Scientist: The target is a Gfo/Idh/MocA family oxidoreductase from unclassified Caldilineaceae: MTLRAGIVGCGGISRAHATAYANLEGVTLSALCDINPKALNTRADEHDVSARYTDYEKMFRQEELDVISVCTHAPLHGPVAIAAARHGVNVLSEKPLSVDLQTADKMLAA

The starting nanobody, numbered sequentially along its chain, is: QVQLQESGGGLVQAGGSLRLSCAASGSTGIIIKMGWYRQAPGKEREFVAAISNRGSTNYADSVKGRFTISRDNAKNTVYLQMNSLKPEDTAVYYCAVFVLAGIIRQYWGQGTQVTVSS

Computed backbone of the complex, before any changes:
Amino acid sequence: MTLRAGIVGCGGISRAHATAYANLEGVTLSALCDINPKALNTRADEHDVSARYTDYEKMFRQEELDVISVCTHAPLHGPVAIAAARHGVNVLSEKPLSVDLQTADKMLAA
Amino acid sequence: QVQLQESGGGLVQAGGSLRLSCAASGSTGIIIKMGWYRQAPGKEREFVAAISNRGSTNYADSVKGRFTISRDNAKNTVYLQMNSLKPEDTAVYYCAVFVLAGIIRQYWGQGTQVTVSS
Repeated sequence: MTLRAGIVGCGGISRAHATAYANLEGVTLSALCDINPKALNTRADEHDVSARYTDYEKMFRQEELDVISVCTHAPLHGPVAIAAARHGVNVLSEKPLSVDLQTADKMLAA
Repeated sequence: QVQLQESGGGLVQAGGSLRLSCAASGSTGIIIKMGWYRQAPGKEREFVAAISNRGSTNYADSVKGRFTISRDNAKNTVYLQMNSLKPEDTAVYYCAVFVLAGIIRQYWGQGTQVTVSS
């Protein structure tokens, strides 16, 4: 049983999230998203991720993700989390998975 | 902490059916994915089936078309309907769940024996 993980926002903090997913047994980093193709391709090449998106709504529609990390700037955290919830995708905080994390899904369920 | 209670195992003739259940309780987070593994004597534990919280399913090739996984989100319960059982399906069946509650954790059931006689 494998969790399919994605990352929205491929800036500096996303490297820690990508590494944490790679170290978790039973988790696969399946897709990445950033509006900046250079940042997207750099992070994706580091982890051999072929599913690359510049539009997170398209990523949620086309990938069967179980969980995402939101590593964007703070104003996008809400919109991305809401979009993920609409597609049944669970959301992690921007902290690496090797540290205590909370899910935005609980906020949306309230 | 999450506790898993498995039921529905037993002895059945080849070609018969069984339905396994696994109820999750005590969760303070979100149950992301639920599934079943099995371990036959002298073999490694192998994946059988999984279902996500949105209902997406995945099956091992050896059980496709014979086994059906489903879940009842209101009861936090996963089911495995096993049809057309074969002696090679004989194993201890384990329920497993991924839970998100600040961190991602996987929990395992105690296992339930399924024995298929020829």

Colleague: Every structure and outcome here is a computed prediction, not a laboratory measurement.

Scientist: Does I30K with K33I, both in the binder's CDR1, improve predicted binding?

Colleague: No, it makes it worse, so the starting design remains the baseline. I30 only grazes target N90, but K33 rests against target M1, hydrogen-bonds to the T2 backbone and forms a salt bridge with D66. Isoleucine cannot make those polar links, which may explain why the mutant has no reliable pose, though either edit could contribute.

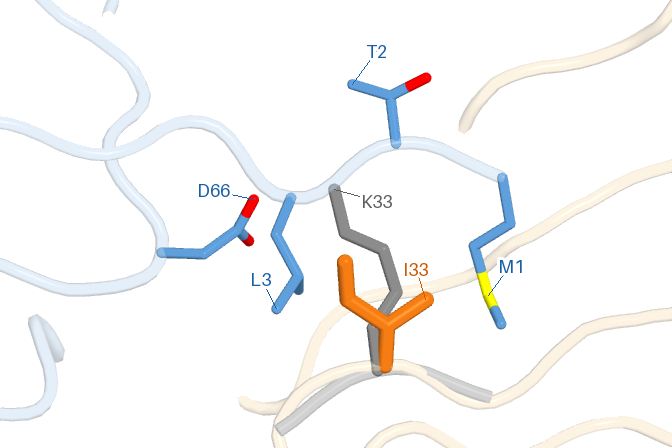
K33I overlaid on the baseline pose, with the old side chain gray, the new one orange and target M1, T2, L3 and D66 blue. These views use one predicted model apiece and draw its polar contacts as dashes; the description keeps to bonds found in a majority of the models.

Scientist: How would you summarise K33W with L100E?

Colleague: Reduced predicted binding, with no dependable placement. Tryptophan removes the charge facing target D66, while glutamate puts a charge where CDR3's L100 meets the hydrophobic target L92. Both are plausible liabilities.

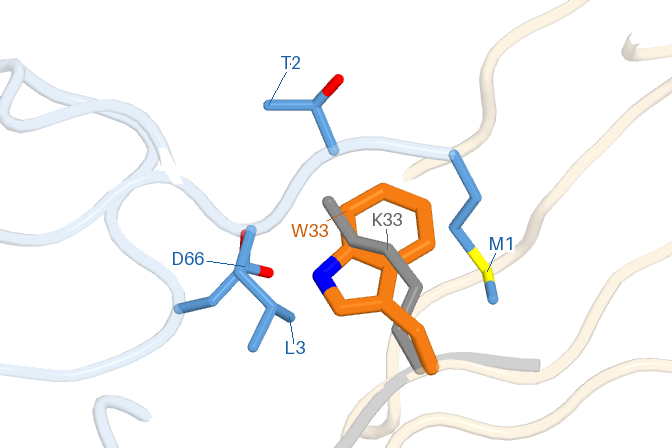
K33W overlaid on the baseline pose beside target M1, T2, L3 and D66.

Scientist: Does F98T, in CDR3, weaken the interaction?

Colleague: Yes, the modelled interaction weakens. F98 lies against target M1, L3 and G26, and with threonine the binder's position becomes uncertain. A small polar side chain probably cannot cover the surface that the ring does.

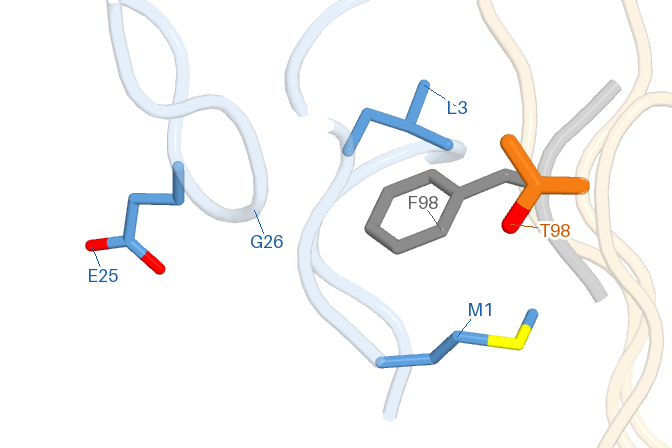
F98T beside target M1, L3, E25 and G26.

Scientist: True or false: I103F, also in CDR3, would cost some binding.

Colleague: False; it gains predicted binding and becomes the baseline. I103 only brushes target D100, and F103 has no consistent partner, so its own contacts don't explain the gain. However, the pose shifts, pressing binder K33 against target D66 and binder I104 against target L24. The benefit may be indirect.

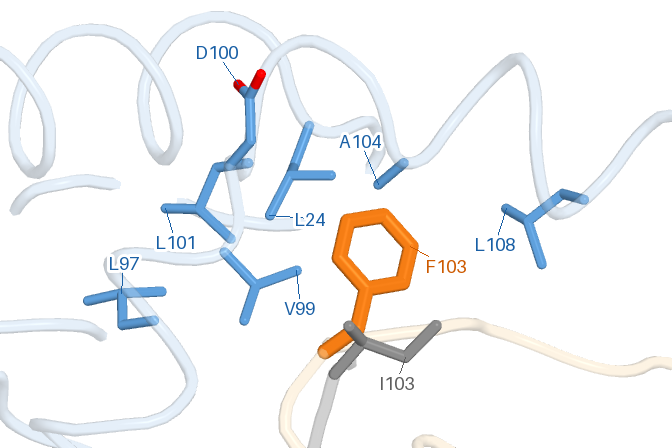
I103F with target residues including L24, L97, D100 and L101.

Scientist: What is predicted for F98M on that baseline?

Colleague: Decline. The ring's contacts with target M1, L3 and G26 give way to an unresolved pose. Methionine is hydrophobic but flexible, suggesting that this site needs phenylalanine's flat, rigid shape as well as its greasiness.

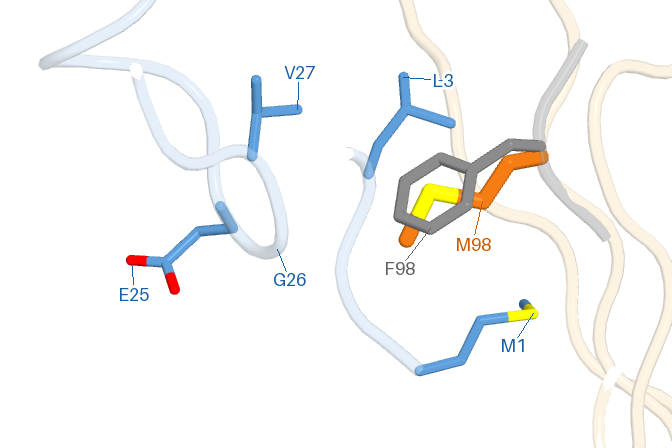
F98M overlaid on the baseline pose near target M1, L3, G26 and V27.

Scientist: Does G35A with F98I improve binding?

Colleague: No, predicted binding worsens, and the mutant cannot be placed reliably. G35 in CDR1 is at the edge of contact with target M1, where an added methyl might crowd it. Branched isoleucine may also fit target M1, L3 and G26 less well than the ring. The two effects can't be separated.

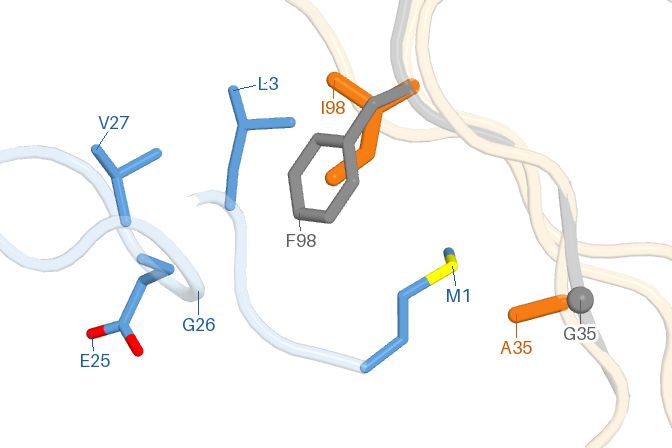
F98I and G35A overlaid on the baseline pose near target M1, L3 and G26.

Scientist: Summarise the consequence of M34I with R54T.

Colleague: Essentially unaltered predicted binding, so the baseline stays. Binder position 34, in CDR1, only skims target M1 either way. In CDR2, threonine keeps R54's contact with target G88 but loses its hydrogen bond to the L65 backbone, and binder I104 lets go of target L24. Neither lost contact appears essential.

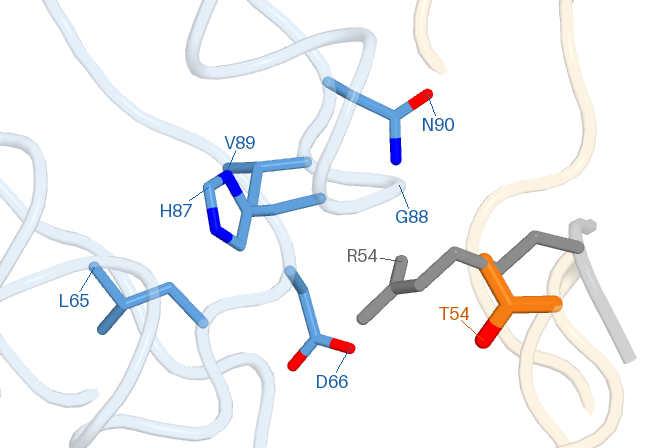
R54T beside target L65, D66, G88 and V89.

Scientist: Does F98S weaken the interaction?

Colleague: Yes, it is predicted to, and no trustworthy pose emerges. Serine offers almost no nonpolar surface to target M1, L3 and G26, consistent with a need for the broad face of binder F98.

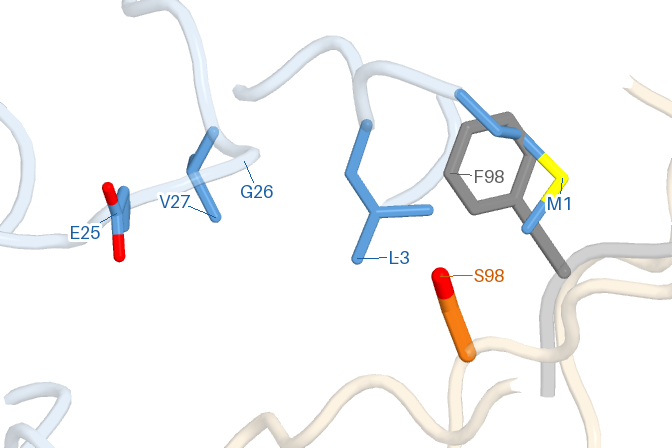
F98S beside target M1, L3, G26 and V27.

Scientist: True or false: A50F with I104E would cost some binding.

Colleague: True, a large loss is predicted, with no settled pose. CDR2's small A50 nestles against target M1, where phenylalanine may not fit. I104 contacts target L3 and L24, which offer nothing to compensate a buried glutamate. Crowding, charge or both could be responsible.

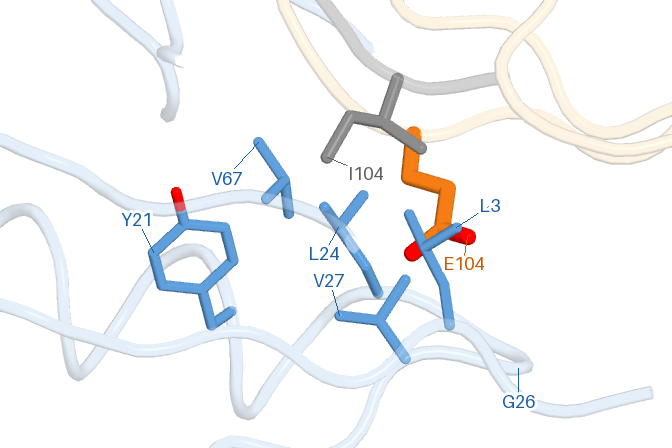
I104E overlaid on the baseline pose near target L3, Y21, L24 and V67.

Scientist: Give me a verdict on the prediction on R54F with I104V.

Colleague: Improvement. Both edits join the baseline. F54 gives up the hydrogen bond to target L65 but lies across G88 and V89, while the smaller V104 still reaches target L3 and L24. The pose shifts, and binder F103 now settles against target A20, Y21 and L92. That added hydrophobic contact plausibly explains the gain, though neither edit can take the credit alone.

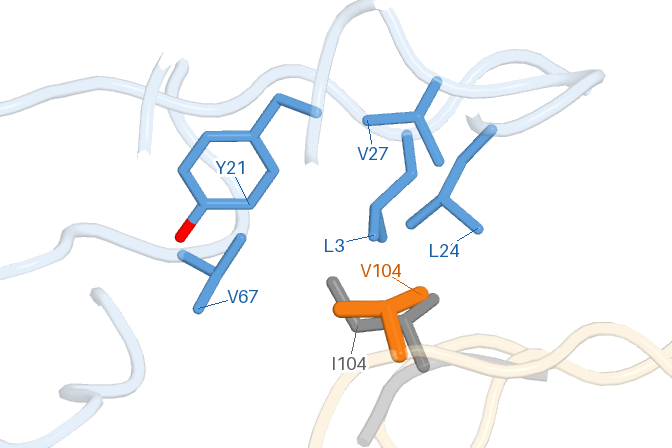
I104V beside target L3, Y21, L24, V27 and V67.

Scientist: Does F98E with G102S improve binding?

Colleague: No, predicted binding is far worse, and the placement is uncertain. In this baseline F98 covers target L3, G26 and V27, an uncharged patch that probably suits a carboxylate poorly. G102, in CDR3, has no regular target partner, but replacing a glycine could still affect the loop.

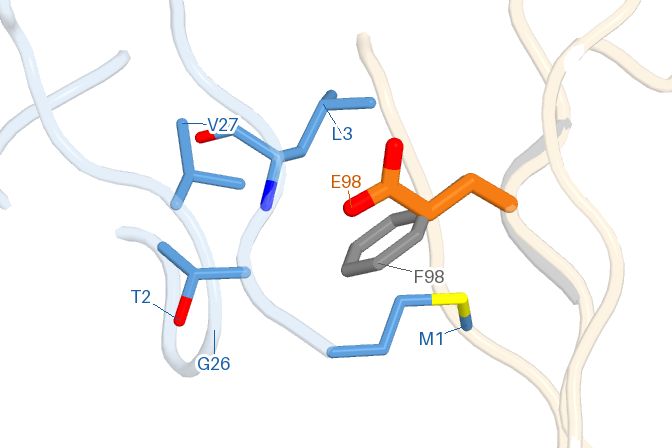
F98E overlaid on the baseline pose near target M1, L3, G26 and V27.

Scientist: What is your summary of V104I with Q106F?

Colleague: About the same predicted binding, so neither is kept. Valine and isoleucine both meet target L3 and L24. Binder position 106, in CDR3, trades a glancing contact with target E25 for one with M1, so the new ring seems to find little to cover.

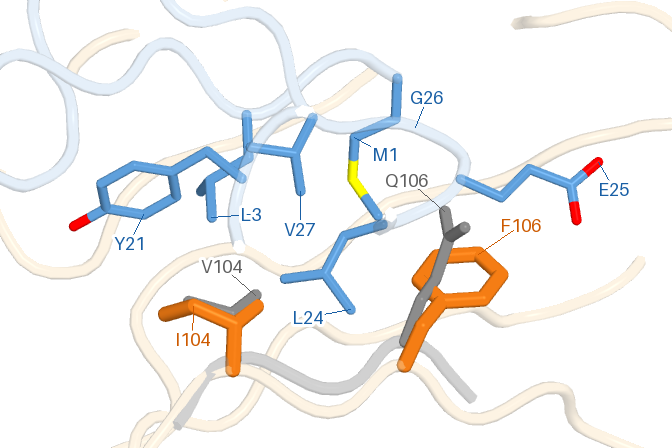
V104I and Q106F near target M1, L3, L24 and E25.

Scientist: Does S56R with G102S weaken the interaction?

Colleague: No, the modelled interaction tightens, and this mutant becomes the baseline. S56 in CDR2 has no lasting contact, whereas the longer arginine hydrogen-bonds to the target's L65 backbone and forms a salt bridge with D66. S102 only grazes target L92, and binder V104 loses target L24. Arginine reaching an acidic loop is the likelier explanation, but it isn't tested alone.

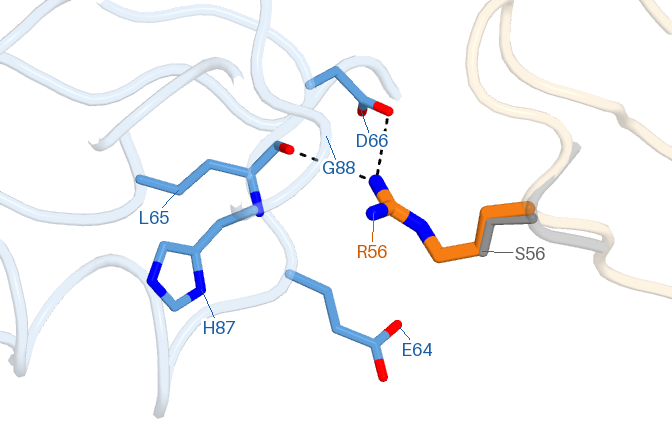
S56R beside target E64, L65 and D66.

Scientist: True or false: I31V with Q106R would cost some binding.

Colleague: False; predicted binding increases, and both edits carry forward. Binder position 31, in CDR1, makes no stable contact before or after. Q106 only brushes target M1, E25 and G26, while R106 forms a salt bridge with E25. That charge pairing probably helps, although an indirect effect of I31V remains possible.

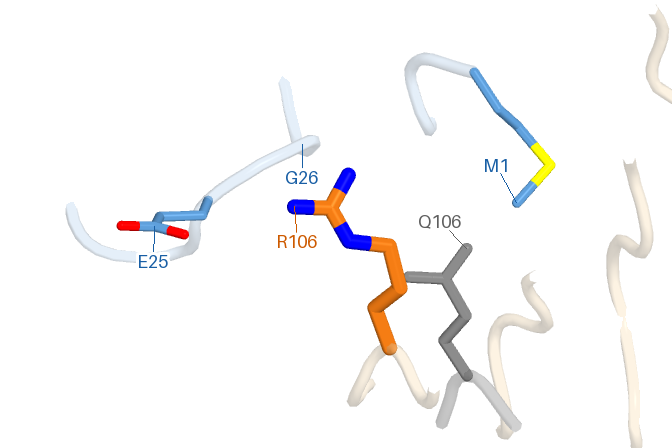
Q106R beside target M1, E25 and G26.

Scientist: What is predicted for V104Y with R106L?

Colleague: Decline, and a steep one. V104 contacts target L3, and tyrosine extends that to Y21, L24 and V67. But L106 loses the salt bridge to target E25 and merely skims M1. Binder F98 also loses target V27, and binder L100 loses target V67. The bulky tyrosine may win its contacts at its neighbours' expense, compounding the missing charge.

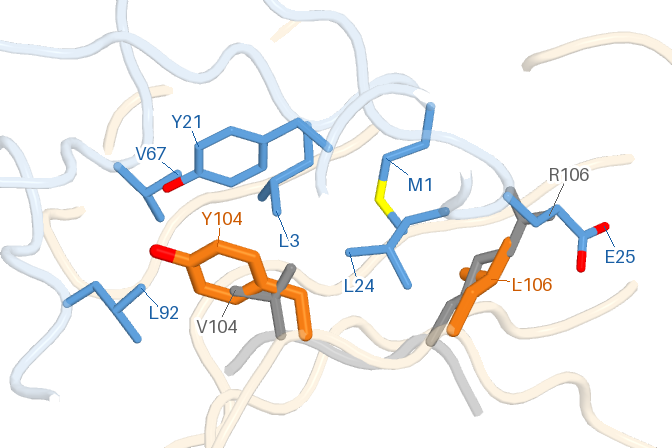
V104Y and R106L near target L3, Y21, L24, E25 and V67.

Scientist: Does N53D with F98R improve binding?

Colleague: No, it makes predicted binding far worse, leaving no credible pose. N53 in CDR2 hydrogen-bonds to target N90, and aspartate replaces its neutral amide with a charged group. Arginine brings a charge to where F98 covers target M1, L3, G26 and V27. That mismatch fits the other edits at 98, though N53D may add to the damage.

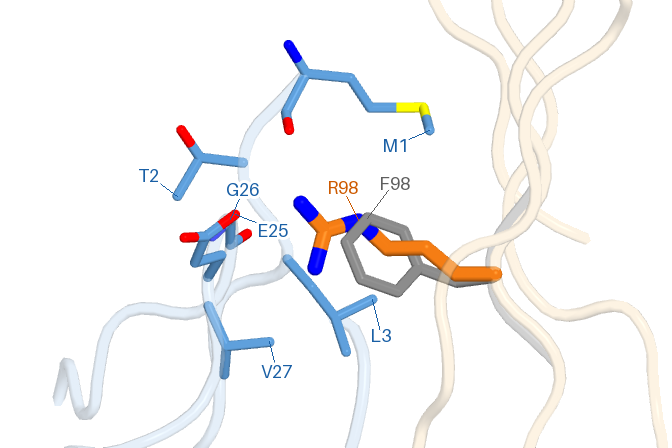
F98R overlaid on the baseline pose near target M1, L3, G26 and V27.

Scientist: Which design is best overall?

Colleague: The baseline carrying I31V, R54F, S56R, G102S, I103F, I104V and Q106R. It is predicted to be far better than the start, with a confidently modelled interface: QVQLQESGGGLVQAGGSLRLSCAASGSTGIVIKMGWYRQAPGKEREFVAAISNFGRTNYADSVKGRFTISRDNAKNTVYLQMNSLKPEDTAVYYCAVFVLASFVRRYWGQGTQVTVSS

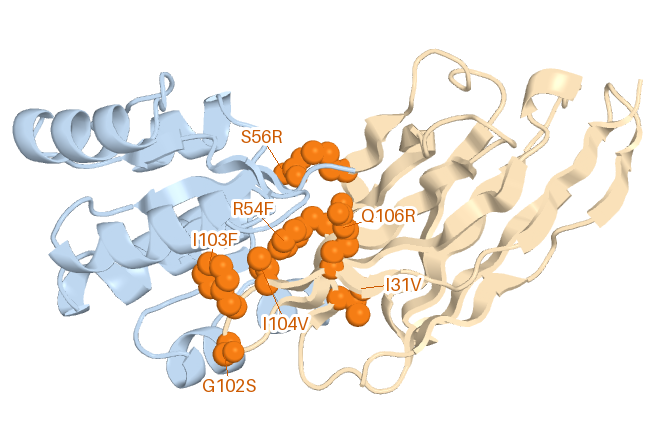
The final complex, with the target pale blue, the binder pale orange and side chains that differ from the start as orange spheres.

Scientist: What does this target want from a binder?

Colleague: The predictions favor a hydrophobic core around the target's M1 and L3. Binder Y37, F47 and A50 surround M1, I32 meets L3, and F98 spans both. Every mutant replacing F98 fares worse, even with methionine alone. Binder L100 extends the core to target V67 and L92, while aromatic F103 covers A20, Y21, L24 and L92. A modest aliphatic side chain, valine or isoleucine, suits binder position 104, and F54 rests on target G88 and V89.

Around that core, they favor positive side chains facing the target's acids: binder K33 and R56 at D66, and binder R106 at E25. Binder N53 adds a hydrogen bond to target N90.

They disfavor mutants that remove K33 or R106, put charges at binder positions 98, 100 or 104, or add large rings at 50 or 104. Apart from the single replacements of F98, those warnings come from paired edits, so the blame on each position is tentative.